User: What is the target?

Expert: A porin from Paraburkholderia caribensis, possibly just one domain of it.

User: Here are the starting sequences.

Target: MHPSHGKQQARTVAARDVDDSRQVVATYAAGGNYRLTRATLGLVLSETRLDNATSINNVADTAIKLPHDAVRFDNIEVNVRYFVTPKWHISAAYVFTYGRFDTPAGTRYPKWHQVGLLNTYFLSQRSDVYGEVIYQRANELEGTGIHGAQISNFPRASGSNQPVAAIGLRHRF

Binder: MKDEVDYFIAKANAVLRASDDDDDDDDDDKKIKLIFLLAQLQASSIMFNAATDDDDRQRYQLQMRLYIQQIQNLLS

A model of the two together, with the target as the first chain:
């Protein structure tokens, strides 16, 4: 975090975790925040590229075997945290994912949309309660080649159709 | 969470291998979705570990939970 006295703060997040003994699987991310009087705006860009690599090292000991020669996902996240009061924060995030799958039969470009909302209320300097919901929709049929009348888990009205929610309490010692 | 993620990745990899051996081309959408979820789970985990703010960490944690649930649904 830069020692900023104004309304501007920039943060770059770059993370990579790969198994270098095989073909490379890599995630690159960069982002920044801009502080306004009552809000913080954020932008995160990331790219995950997977080829016939043996592992995603960050969270798993077990290799992932991909059925395709190359798979690429580009993510664009925009987020905002709004300070309704000093004790009440509302955060929203939108993520757009653009996929590219190179197969012998052709290239497919599936797309995903995701919206999240997090509500945080501070009970004290070290304690807060929060509630969060995420909704995701996938639209693989949009702008791609279709092999027959394929009915997938991506219907227009209920794309991914599995929202997730959480509530909780956090205490900082 | 790491142990749970490791378990689901191993399970998903086994399904992907079986689909290659037995499969025709009707399961391509399922494979694409599963690969998407695994890749996004990795990216979310990296962002969770890099986060320095409790709200950012919570957002990525719930995001990873969402992807795990979707993987479970595909593997059932």

Where is the site?

Expert: Mostly on the target's strands, where greasy residues such as Phe73 and Ile134 mix with charged ones such as Glu77 and Arg81. The binder meets them chiefly through its second and third helices. All structures and outcomes here are computed, not measured, with each effect drawn from comparing predicted interfaces.

User: What's the verdict on the mutant with binder mutations Asp29Glu and Gln58Glu?

Expert: Unfavourable, with weaker predicted binding, so the start remains the working design. In helix 2, Glu29 trades a salt bridge with target Arg108 for contacts around His147. In helix 3, Gln58's hydrogen bond to target Glu132 gives way to two neighbouring negative charges. Either could hurt.

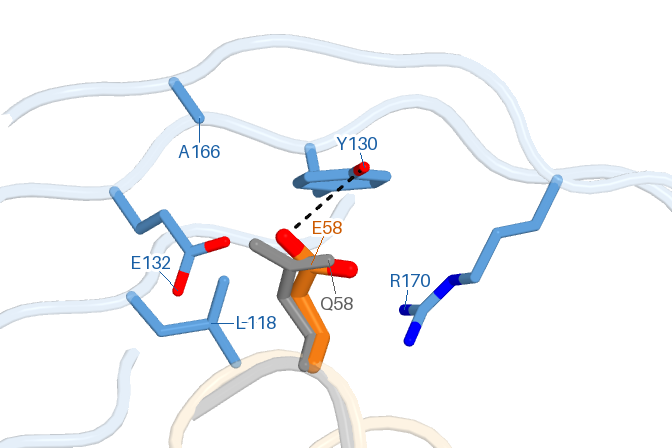
Gln58Glu near target Tyr130 and Glu132, with the old side chain gray, the new one orange and target residues blue. Throughout, dashed lines are the polar contacts of just the one model drawn; the description keeps to bonds found in a majority of the models.

User: True or false: Leu16Met with Asp53Gln would boost affinity.

Expert: False; predicted affinity stays level, and neither is kept. Met16 only grazes the target. Loop residue 53 loses its salt bridge with target Arg81 but still rests against it, while new contacts around target Asp61 may compensate.

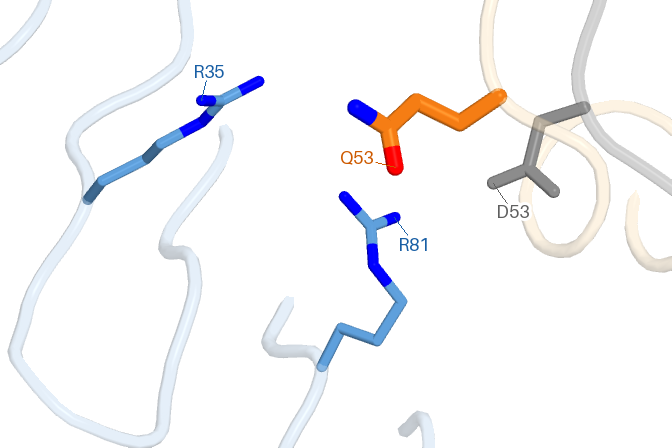
Asp53Gln with target Arg35 and Arg81.

User: Would Lys33Arg with Arg65Glu tighten or loosen the grip?

Expert: Loosen it, by prediction, so both are dropped. Neither position makes much contact before or after. The binder shifts, though, breaking the links from its Asp29 to target Arg108 and its Tyr60 to target Glu77, so the harm may be indirect.

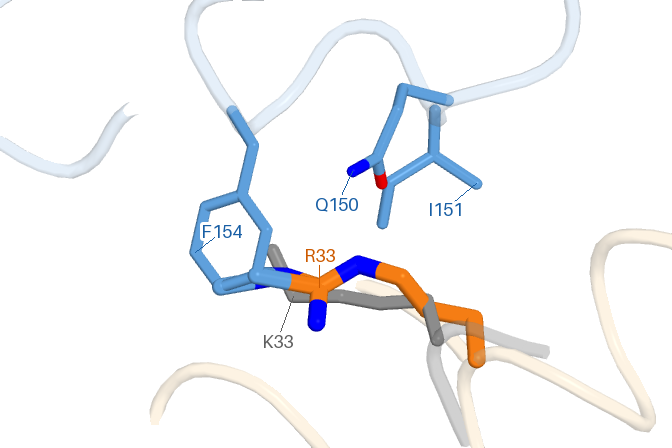
Lys33Arg near target Gln150 and Ile151, with the old binder laid onto the new pose.

User: I'd welcome your opinion on whether Ala50Gly with Tyr60Arg pushes affinity up or down.

Expert: Far down in the model, and both are discarded. Arg60 turns a hydrogen bond with target Glu77 into a salt bridge, but binder Gln63 loses its bond to target Gln114. Glycine may also destabilise helix 2. An attractive charge pair guarantees nothing.

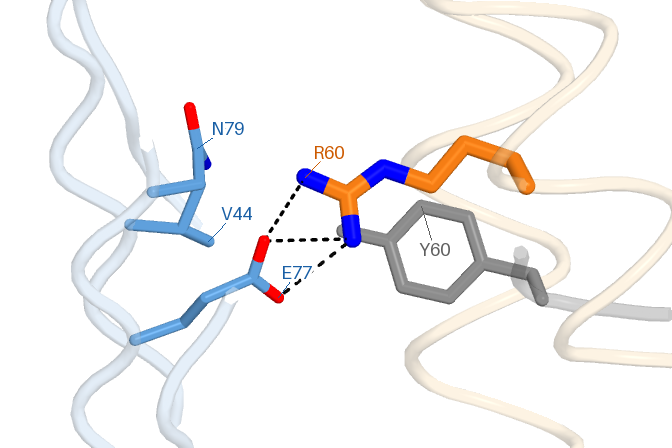
Tyr60Arg with target Glu77 and Asn79.

User: What's the verdict on Met47Leu, Asp55Leu, Arg65Glu and Tyr67Gln?

Expert: Very unfavourable, with much weaker predicted binding; none is kept. Leu47 still touches target Val44, and Glu65 makes little contact. Leu55 cannot reproduce aspartate's salt bridges with target Arg81 and Arg170, and Gln67 loses tyrosine's bond to target Gln114. Those polar losses are plausible causes.

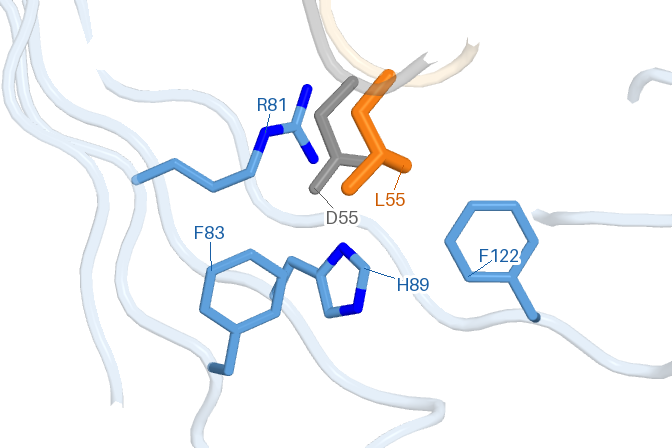
Asp55Leu near target Arg81 and Phe83, with the old binder laid onto the new pose.

User: True or false: Asn13Leu, Arg17Lys, Asp28Glu and Asn49Asp together would boost affinity.

Expert: True, predicted affinity goes up, and this becomes the working design. In helix 1, residue 13 moves from target Ile64 to Gln23 and Val25, a natural partner for leucine. Binder Gln42 also gains a hydrogen bond to that valine's backbone. The other three mutated residues make little or no contact, but no mutant separates their contributions.

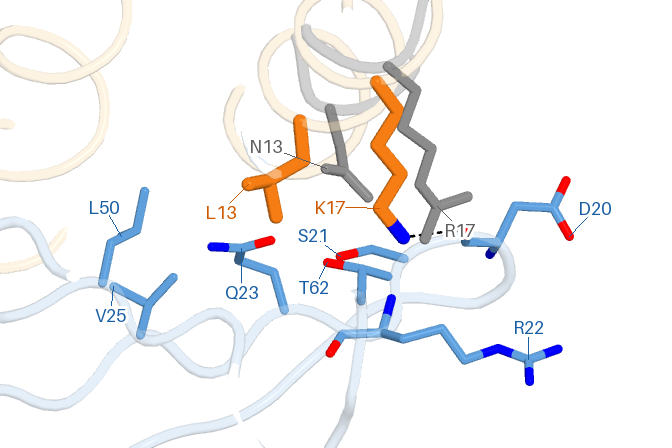
Arg17Lys and Asn13Leu near target Gln23 and Val25, with the old binder laid onto the new pose.

User: Would Gln42Tyr with Arg59Glu tighten or loosen the grip?

Expert: Loosen it greatly, the model says, so neither stays. Tyr42 lies against target Val25 and Thr27 without glutamine's hydrogen bonds. Reversing the charge at 59 replaces a salt bridge to target Glu77 with one to Arg81, and gives up contact with Ala93 and Leu118. The new pairing apparently cannot cover the losses.

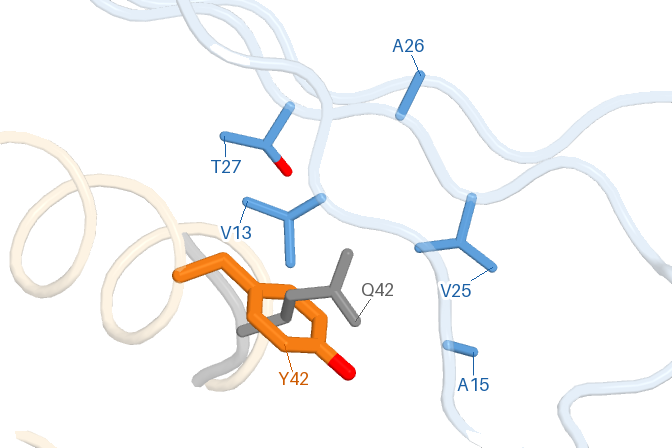
Gln42Tyr with target Val25 and Thr27.

User: Does Asp20Glu with Lys33Ala push affinity up or down?

Expert: Neither direction, the predictions suggest, and the working design stands. Loop residue 20 slides from target Leu66 to Lys65. Lys33 only brushes the target, so trimming it probably costs little.

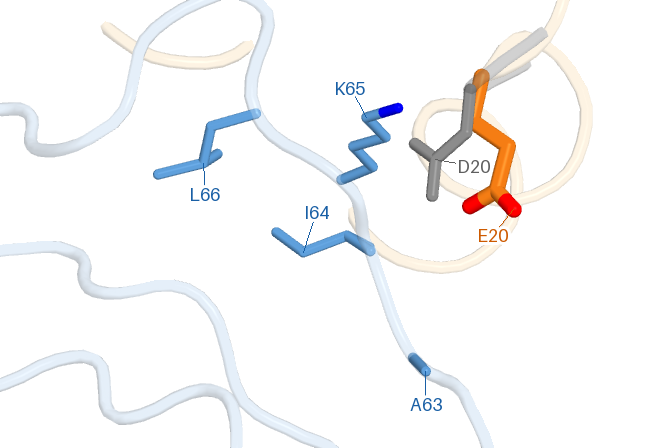
Asp20Glu with target Lys65 and Leu66.

User: What's the verdict on Ala39Glu with Ala50Tyr?

Expert: Very unfavourable for predicted binding; both are dropped. Ala39 sits against target Thr48 and Phe73. Glutamate brings bulk and charge to that uncharged patch, reaching Leu50 too, which probably suits it poorly. Binder Tyr50 gains only glancing contacts.

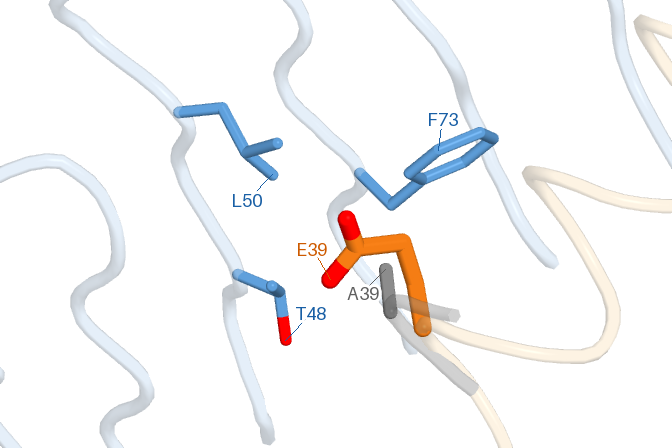
Ala39Glu with target Thr48, Leu50 and Phe73.

User: True or false: Ala39Trp, Asp55Leu, Arg59Ser and Gln63Val would boost affinity.

Expert: False; predicted affinity falls sharply, and none carries forward. The binder docks differently. Residues 55, 59 and 63 lose their polar links to target Arg81, Glu77 and Gln114, respectively. Trp39 still touches target Phe73 but may be too large for alanine's place.

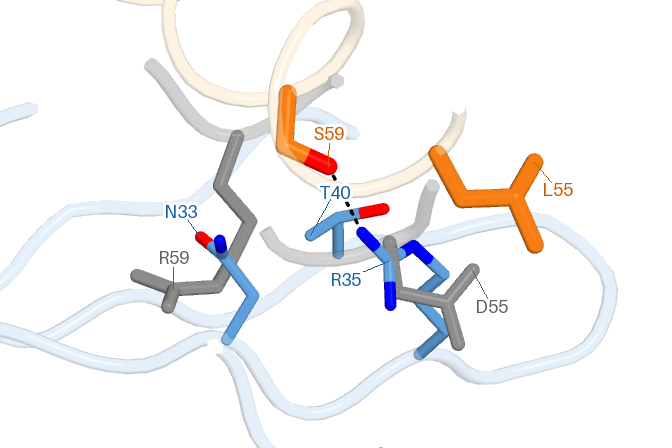
Arg59Ser and Asp55Leu near target Asn33, Arg35 and Thr40, with the old binder laid onto the new pose.

User: Would Ile35Ser with Phe36Tyr tighten or loosen the grip?

Expert: Tighten it, by prediction, giving a new working design. Tyr36 keeps phenylalanine's contacts with target Phe73, Thr97, Trp112 and Gln136, and adds a hydrogen bond to Gln136. Ser35 gives up target Val71 and Phe101 but retains Phe73. The added bond may help, or the smaller residue may let helix 2 settle better.

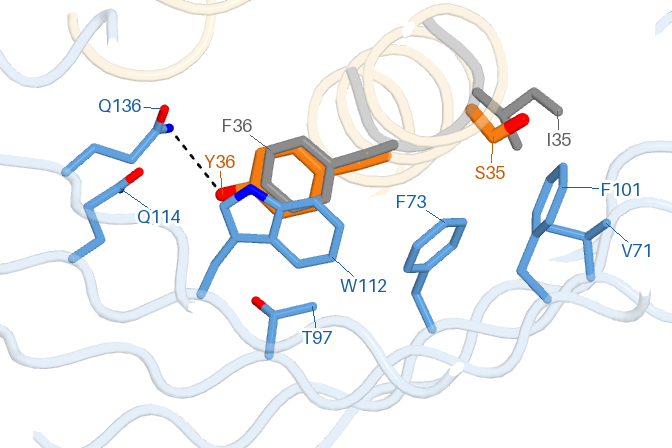
Phe36Tyr and Ile35Ser with target Phe73, Trp112 and Gln136.

User: What's your view: does Leu16Ile with Lys17Phe push affinity up or down?

Expert: Steeply down in the model, so both are set aside. Residue 16 makes only slight contact either way. Residue 17 leaves target Arg22 for Asn79, Ala93 and Leu118, which binder Arg59 occupies in the working design. The exposed ring may encourage this different, poorer docking.

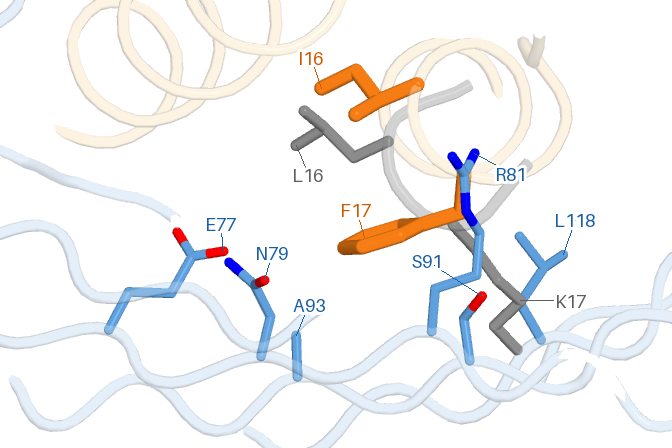
Lys17Phe and Leu16Ile near target Asn79, Arg81 and Leu118, with the old binder laid onto the new pose.

User: What's the verdict on Lys33Leu with Leu66Phe?

Expert: Neutral. Predicted binding is about unchanged, and neither is adopted. Residue 33 stays marginal. Phe66 keeps leucine's contacts with target Ile134 and Val164 and adds Gln136, so this greasy patch seems to accept a ring without rewarding it.

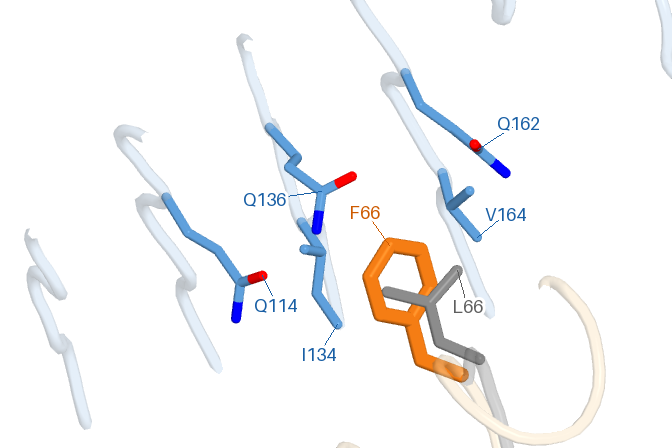
Leu66Phe with target Ile134, Gln136 and Val164.

User: True or false: Lys33Leu with Ile46Leu would boost affinity.

Expert: False; computed affinity stays level, as does the working design. Leu33 now reaches target Phe154, to no evident benefit. Leu46 meets target Val13 and Thr27 just as isoleucine does, consistent with their similar size and chemistry.

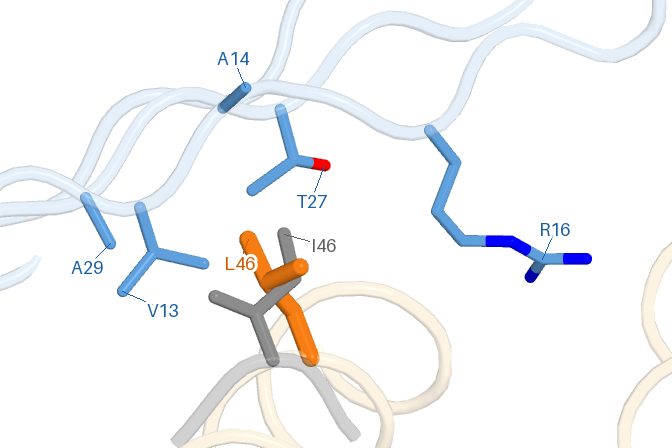
Ile46Leu with target Val13 and Thr27.

User: Would Glu28Phe, Lys31Phe, Gln63Thr and Leu66Ile tighten or loosen the grip?

Expert: They are expected to loosen it, and none is kept. Phe31 gains contact with target Val71 and Phe101, and Ile66 keeps leucine's partners. But binder residues 28 and 29 both lose salt bridges with target Arg108, and the shorter Thr63 misses target Gln114. Those losses seem to outweigh the extra packing.

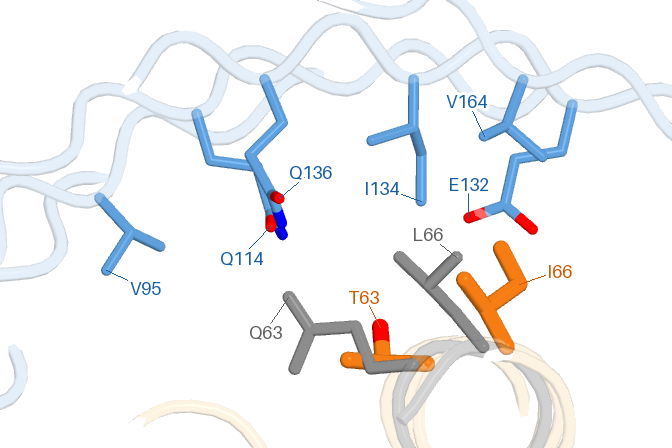
Leu66Ile and Gln63Thr with target Gln114, Ile134 and Val164.

User: And do Ala10Met, Lys31Leu, Ile46Arg and Gln58Asn push affinity up or down?

Expert: Far down, by prediction, so all are discarded. The binder docks differently, with Arg46 leaving target Val13 and Thr27 for Phe73 and Trp112, and Asn58 losing glutamine's contacts, including its bond to target Glu132. Residues 10 and 31 make little or no contact. Charge at 46 or shortening at 58 could be responsible.

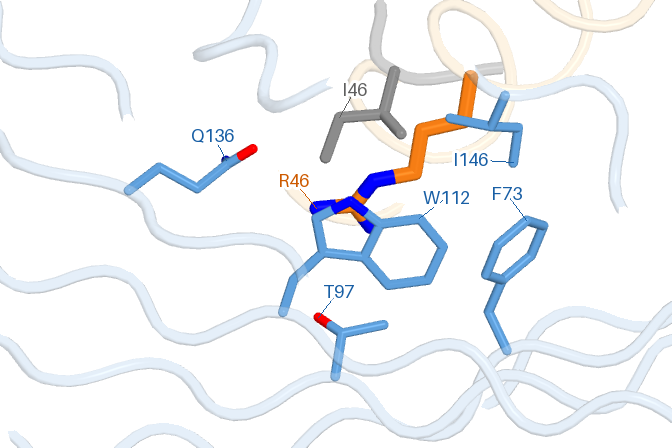
Ile46Arg near target Phe73 and Trp112, with the old binder laid onto the new pose.

User: Which design is best overall?

Expert: The one carrying Asn13Leu, Arg17Lys, Asp28Glu, Ile35Ser, Phe36Tyr and Asn49Asp. It is predicted to bind far better than the start, with a confidently modelled interface.

Final sequence: MKDEVDYFIAKALAVLKASDDDDDDDDEDKKIKLSYLLAQLQASSIMFDAATDDDDRQRYQLQMRLYIQQIQNLLS

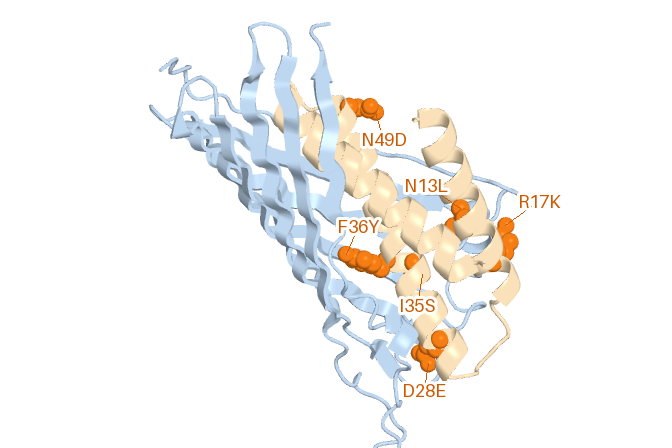
The whole final complex, with the target pale blue, the binder pale orange and side chains that differ from the start as orange spheres.

User: So what does this target want from a binder?

Expert: The predictions favour packing held in place by specific polar partners, though every mutation comes in company, so single-position lessons are inferences.

In binder helix 2, they favour small residues at 35 and 39 against target Phe73, tyrosine at 36 bonding to Gln136, glutamine at 42 bonding to Thr27, and isoleucine or leucine at 46. Acids at 28 and 29 pair with target Arg108. In helix 1, leucine at 13 covers target Val25.

In helix 3, they favour Asp55 beside target Arg81, Arg59 paired with target Glu77, and hydrogen bonds from Gln58 to target Glu132, Tyr60 to target Glu77, and Gln63 and Tyr67 to target Gln114. Position 66 takes leucine or phenylalanine against target Ile134 and Val164.

They argue against bulk or charge at 39, arginine at 46, a ring at 17, an acid facing target Glu132, and trading the polar anchors of helix 3 for shorter or greasier side chains.